Engineer: The target is the arginine repressor from Bacilli: MKKSERLDLIKKIVLSHDIETQHELLALLKEQGLELTQATISRDMNEIGIVKIPSGSGPYIYGLSQDSGKKITQRPLSIRSSILSISEKNQGLKQHLYLKVVPGNAMVMKRYLYTDFAERIFGVIEDDDSILLLAKTEADADYIRDEVSRWVTNKSS

The starting minibinder has 66 residues: SSFFGLSKEELRRLLRELREFYRRRLRRMRERAGRSDNPDFDRDQFRYFRDQYRDIYDELMRELRQ

In silico complex, binder last:
Amino acid sequence: MKKSERLDLIKKIVLSHDIETQHELLALLKEQGLELTQATISRDMNEIGIVKIPSGSGPYIYGLSQDSGKKITQRPLSIRSSILSISEKNQGLKQHLYLKVVPGNAMVMKRYLYTDFAERIFGVIEDDDSILLLAKTEADADYIRDEVSRWVTNKSS
Amino acid sequence: SSFFGLSKEELRRLLRELREFYRRRLRRMRERAGRSDNPDFDRDQFRYFRDQYRDIYDELMRELRQ
Repeated sequence: MKKSERLDLIKKIVLSHDIETQHELLALLKEQGLELTQATISRDMNEIGIVKIPSGSGPYIYGLSQDSGKKITQRPLSIRSSILSISEKNQGLKQHLYLKVVPGNAMVMKRYLYTDFAERIFGVIEDDDSILLLAKTEADADYIRDEVSRWVTNKSS
Repeated sequence: SSFFGLSKEELRRLLRELREFYRRRLRRMRERAGRSDNPDFDRDQFRYFRDQYRDIYDELMRELRQ
């Protein structure tokens, strides 16, 4: 199967099902005759821009980000609004940021942080729901913190 | 001047923060591996995370040793 056809099938399944985990997504793809490693599905999901979104009163489920320009009934959820909080500047640690993110969105958010701030970032390490970002300088950390804090304040509290 | 511009005390704090983050991530990965029936994915995730952590840790340690 061509990569473009694989990506389209993944999109279709994500849009038509309430999926909480990569394991569930792999199971649905297997039902369609497509067996992938989780390394492949992780890369494909990042390339497509699949993120977790609220499902009302239920758990977060996979969906497409607002940045794809699709009609998502929950308005608006961009990948940048996945950041729930950012650590305050600590005078003992001036060049790190600790970010809390919507569970499952940390890897995609890491990519977007590099897209916006590549020249300022020394390194990023992520978990499912959190990111530790190390900036190259204190000024770089201040810049990133100021920019990212605007993303957090754009949400209703 | 160092690449980060941090004092040795600040570097030690950063190493502690990095280690605590890594240990927390490892615990979650072990919990997921105990429920997973995809050992190739679990192994790739462990390797990917370890390599990222090691690269950052080694650079911070080089700075600390000056």

Where do they meet?

Analyst: The binder's two helices lie against target strands carrying Tyr98, Phe122, Ile125 and Leu132, beside an acidic stretch from Glu126 to Asp129. All structures and binding effects here are computed, not measured.

Engineer: The best design so far is always the parent. What does the first round try?

Analyst: R13S, N38L, Y48Q and I56R. Binder Arg13 rests on target Leu93, Asn38 grazes Leu26, Tyr48 hydrogen-bonds to Lys110, and Ile56 lies on Gly123. Together they are expected to reduce affinity sharply, and no reliable pose emerges. Arginine may suit Ile56's largely nonpolar surroundings poorly, but no substitution is isolated.

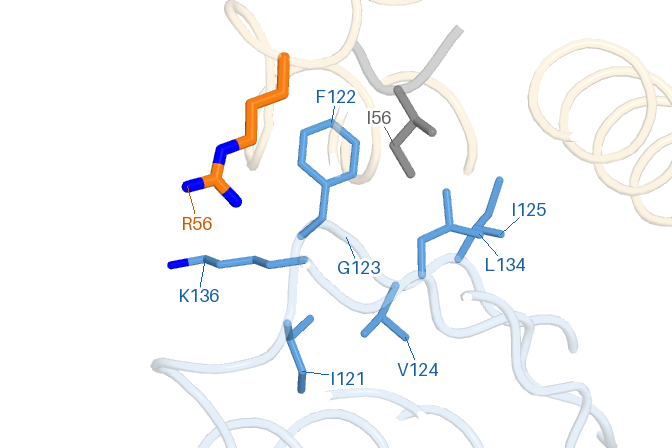
I56R overlaid on the parent's pose near target Phe122, Gly123 and Ile125, with the old side chain gray, the new orange and target residues blue. Here and below, any dashes link polar atoms that lie close in one sampled model; only those that persist from model to model count as bonds in the text.

Engineer: What about M29I, in the first helix?

Analyst: Met29 makes no steady contact with the target. Computed binding goes down, and the placement becomes uncertain. Contacts don't explain this, though beta-branched isoleucine generally suits helices less well than methionine.

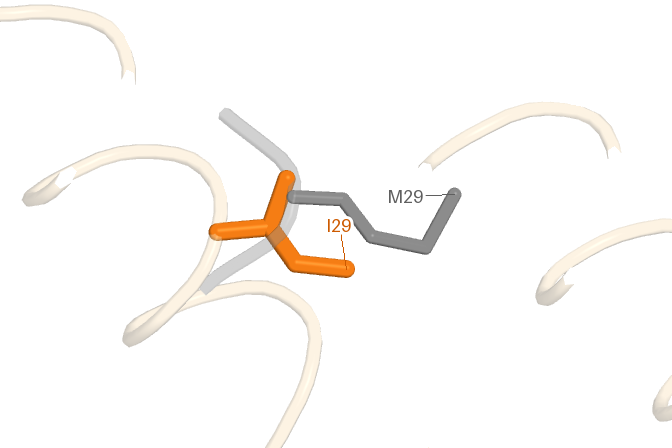
M29I, with no target residue close enough to draw.

Engineer: And E10M with N38G?

Analyst: Binder Glu10 skims target residues Gln91 to Lys94, and Asn38, in a loop, skims Leu26. The pair comes out far behind in the prediction, without a dependable pose. Such light contacts offer little explanation.

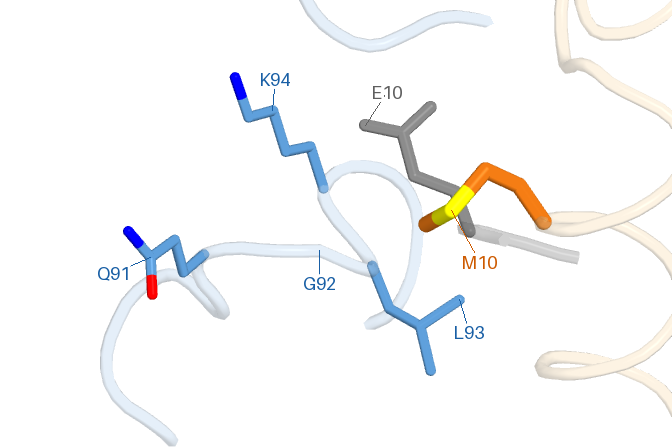
E10M near target Gln91, Gly92, Leu93 and Lys94.

Engineer: Next come E10F, R25Q, D37Q and F49I.

Analyst: Besides Glu10's light contact, binder Arg25 forms a salt bridge with target Asp127, Asp37 brushes His23, and Phe49 sits on Ile125. This variant is expected to be a much weaker binder. It has no settled pose, and the cause cannot be assigned to one substitution.

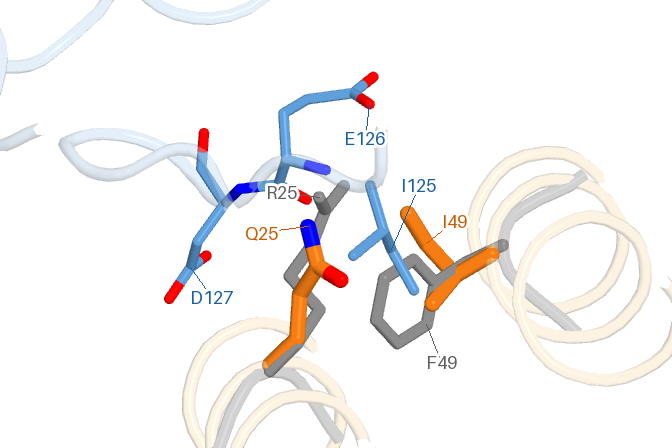
R25Q and F49I overlaid on the parent's pose beside target Ile125, Glu126 and Asp127.

Engineer: How do L6R, D37E, Y48F and L60F fare?

Analyst: Binder Leu6 leans on target Gln95 and Tyr48 bonds to Lys110, while Asp37 and Leu60 just reach His23 and Leu134. Computed binding goes down steeply, leaving no trustworthy pose. Phenylalanine lacks the hydroxyl for the Lys110 bond, one possible cost among several.

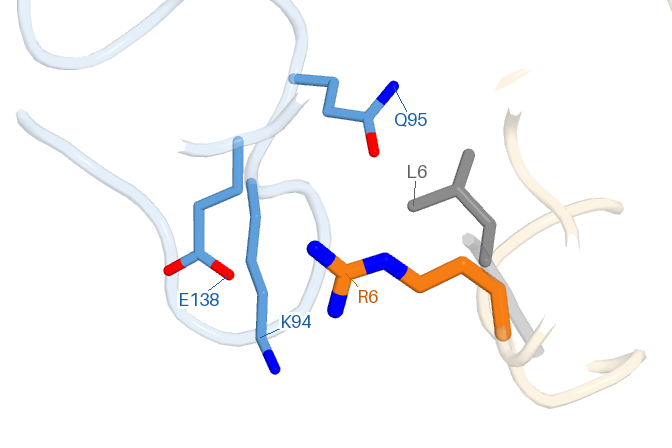
L6R overlaid on the parent's pose near target Lys94, Gln95 and Glu138.

Engineer: What happens with E17Y and R25K?

Analyst: Binder Glu17 contacts target Leu93, and Arg25 pairs with Asp127. Predicted affinity is about unchanged, so the parent stays. Tyr17 reaches Leu93, His96 and Leu132, while Lys25 keeps the salt bridge and hydrogen-bonds to Tyr98 and Ser130. Losses elsewhere, including binder Leu14 against target Leu134, may offset these gains.

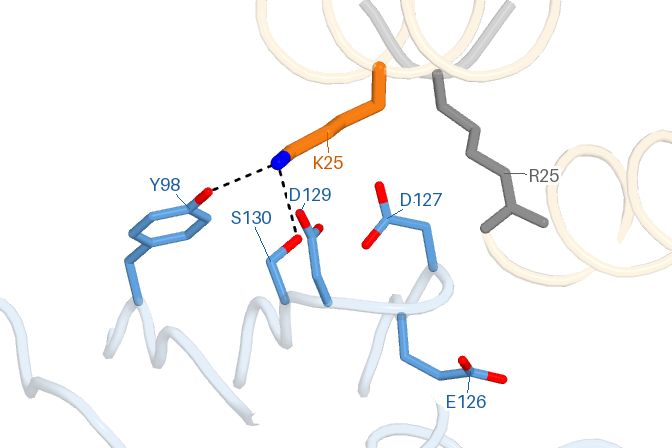
R25K among target Tyr98, Asp127 and Ser130.

Engineer: And R13I with Q52N?

Analyst: Binder Arg13 lies against target Leu93, and Gln52, in the second helix, lightly meets Lys110 and Val124 through Glu126. The variant comes out level in the prediction and is not kept. Ile13 still covers Leu93 and Asn52 hydrogen-bonds to the Val124 backbone, but binder Phe41 leaves target Gln38. That looks like an even trade.

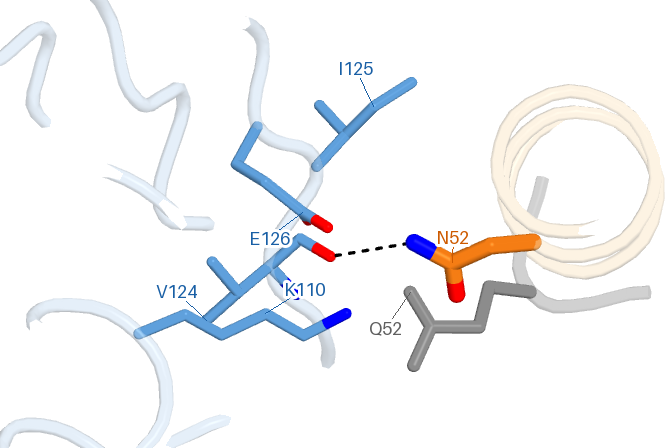
Q52N near target Lys110, Val124, Ile125 and Glu126.

Engineer: What does E10A do alone?

Analyst: Glu10 sits at the fringe of the target's Gln91 to Lys94 segment. Trimming it is expected to reduce affinity, and the pose becomes doubtful. Its charge might help near target Lys94 or stabilize the binder, though no salt bridge to the target is modelled.

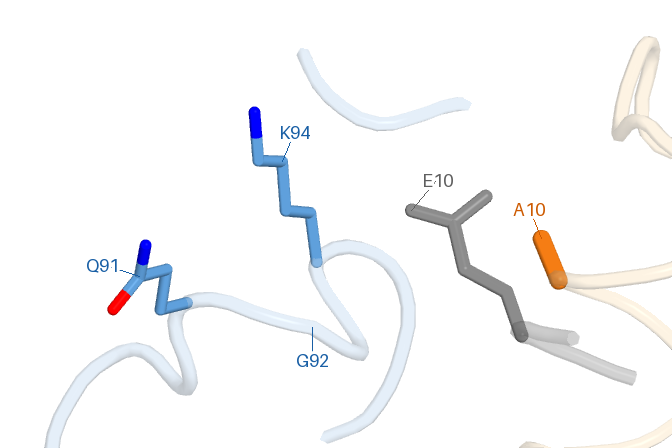
E10A beside target Gln91, Gly92 and Lys94.

Engineer: What about R28Q?

Analyst: Binder Arg28 forms salt bridges with target Asp127 and Asp129. The variant is expected to be a weaker binder, with no clear placement. Neutral glutamine cannot form those ion pairs, which probably help anchor the first helix.

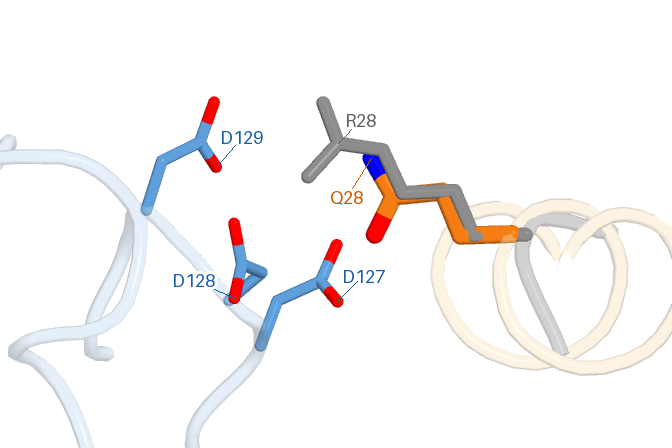
R28Q overlaid on the parent's pose facing target Asp127, Asp128 and Asp129.

Engineer: Now take F4W, G5A, F49K and Y53R.

Analyst: Binder Phe4 and Gly5 graze target Gln95, with Phe4 also near Lys136. Phe49 and Tyr53 both press on Ile125. The set comes out well behind in the prediction and lacks a reliable pose. Putting charges against hydrophobic Ile125 is a plausible cause, though it is not tested separately.

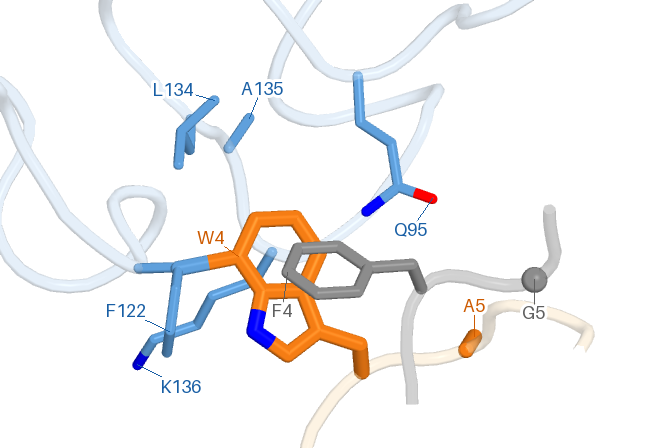
F4W and G5A near target Gln95, Phe122 and Lys136.

Engineer: And E17D, D37E, Y48W and E59I?

Analyst: Binder Glu17 meets target Leu93, Asp37 brushes His23, Tyr48 bonds to Lys110, and Glu59 rests on Phe122. Computed binding goes down, with the pose unresolved. Tryptophan's bulk or aspartate's poor helix propensity could contribute.

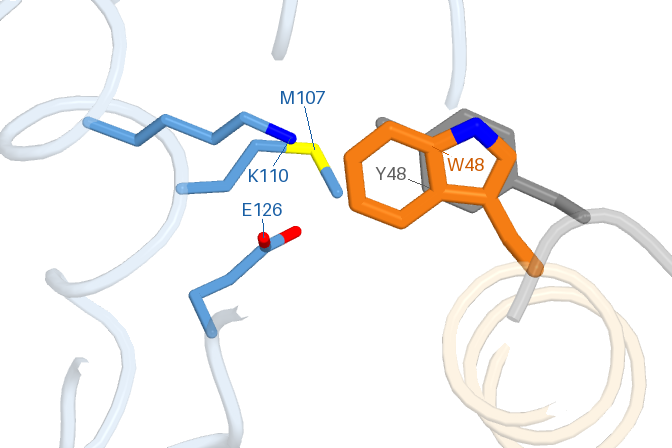
Y48W near target Met107, Lys110 and Glu126.

Engineer: What does R25Q do by itself?

Analyst: It removes binder Arg25's packing and salt bridge with target Asp127. This is expected to enhance affinity, and the variant becomes the parent. Gln25 only skims Asp127 and Ser130. Binder Arg28 loses its Asp127 bridge but bonds to Ser130, while Met29 settles on Asp127 and Phe4 on Lys136. A shorter, neutral side chain may let the helix seat better. The earlier set containing R25Q therefore probably suffers from its other substitutions or their combination.

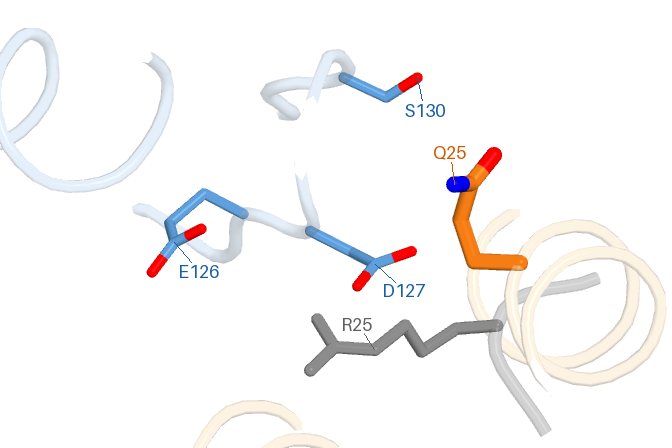
R25Q beside target Glu126, Asp127 and Ser130.

Engineer: From that parent, what about E17A and Q25S?

Analyst: Binder Glu17 lies on target Leu93, and Gln25 hardly reaches Asp127 and Ser130. The pair comes out ahead in the prediction and is carried forward. Ala17 keeps the Leu93 contact and Ser25 nestles against Asp127. Binder Leu18 gains target Leu132 and Phe21 regains Glu126, although Arg28's Ser130 bond goes. Smaller side chains may allow a closer approach, but neither substitution can take the credit alone.

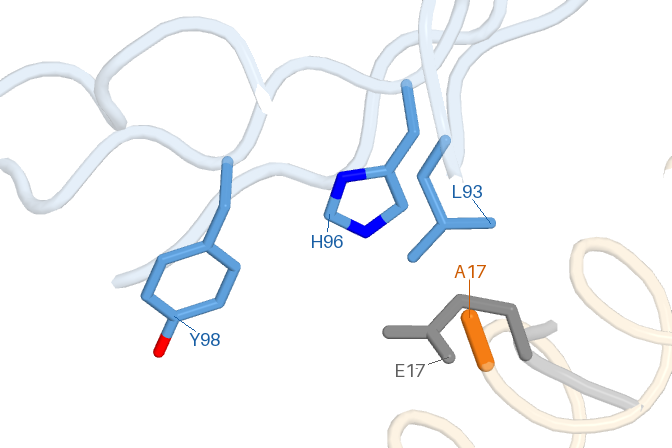
E17A near target Leu93, His96 and Tyr98.

Engineer: How about R13W, L14A, F21M and E59H?

Analyst: Binder Arg13 now touches target Gly92, Leu14 meets Leu93, and Glu59 meets Phe122. Phe21 fits among Tyr98, Ile125, Glu126 and Ser130 through Leu132. The set is expected to reduce affinity greatly, and no pose is dependable. Losing that central ring and shrinking Leu14 plausibly strips away hydrophobic packing, though the effects are confounded.

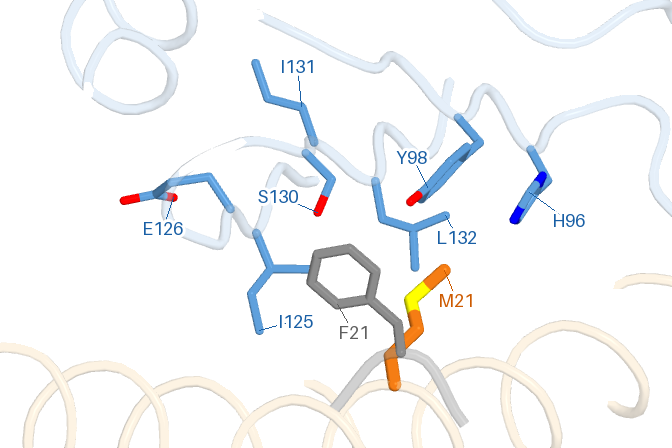
F21M overlaid on the parent's pose among target Tyr98, Ile125 and Leu132.

Engineer: And G5R?

Analyst: Gly5, in the binder's opening loop, has no lasting target contact. The variant comes out behind in the prediction. Arg5 finds no steady partner either, while binder Leu14 shifts from target Leu93 to Gln95 and Leu18 from Leu132 to Ile125. Any effect seems indirect, perhaps through the loop's shape.

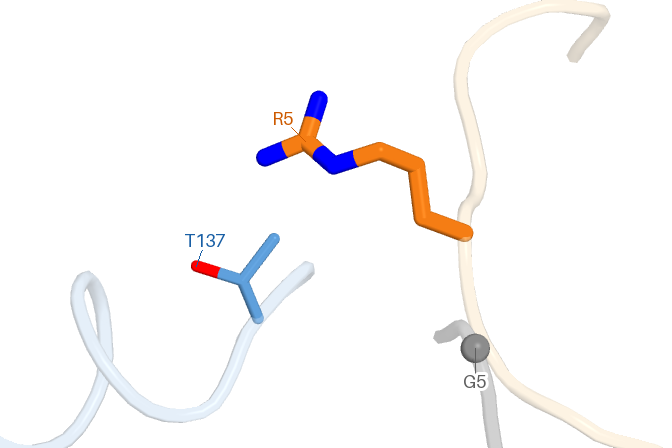
G5R near target Thr137.

Engineer: What about G5R together with L6M, Y48H and F49L?

Analyst: Gly5 is free of the target, and binder Leu6 rests on target Gln95. In this parent Tyr48 lies on Met107 and hydrogen-bonds to Glu126, while Phe49 covers Ile125. Computed binding goes up, and all four are kept. Met6 reaches Phe122, His48 and Leu49 preserve their predecessors' contacts, and Arg5 remains unpartnered. Binder Leu14 trades Leu93 for Gln95 and Leu134, and Ala17 gains His96. Since G5R alone lowers predicted affinity, the benefit probably comes from the others or from the combination.

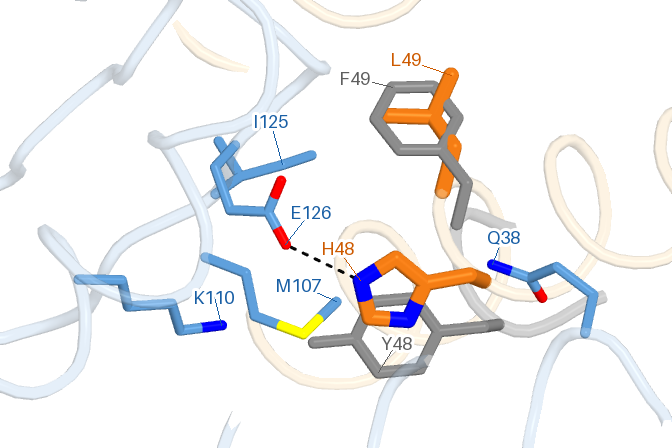
Y48H and F49L near target Met107, Ile125 and Glu126.

Engineer: Which design is best overall?

Analyst: That last one, carrying G5R, L6M, E17A, R25S, Y48H and F49L relative to the start. It is expected to be a far stronger binder, and its interface is modelled with confidence: SSFFRMSKEELRRLLRALREFYRRSLRRMRERAGRSDNPDFDRDQFRHLRDQYRDIYDELMRELRQ

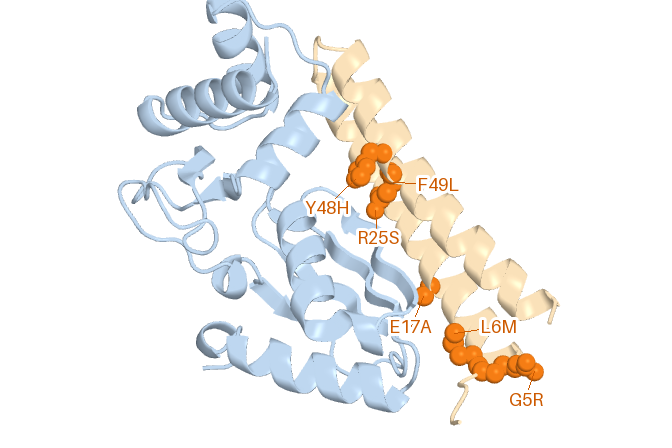
The final complex, with the target pale blue, the binder pale orange and side chains that differ from the start as orange spheres.

Engineer: So what does this target want from a binder?

Analyst: The predictions favor hydrophobic cover for its strands. Binder Phe21 sits among target Tyr98, Ile125 and Leu132. Leu18, Leu49 and Ile56 surround Ile125, Leu14 meets Leu134, and Met6 and Leu60 lie on Phe122.

Around that core, they favor a positive charge at binder position 28 for target Asp127 and Asp129, but a short, neutral residue at 25, so a salt bridge does not always pay. Alanine at 17 does well alongside Ser25. Histidine at 48 packs against target Met107 while hydrogen-bonding to Glu126, and binder Gln52 bonds to Lys110 and the Glu126 backbone.

They argue against neutralizing Arg28 and, less certainly because substitutions come in groups, against placing charges on target Ile125 or giving up Phe21's ring. Even peripheral binder positions call for care, since E10A, M29I and G5R each lower computed binding when made alone.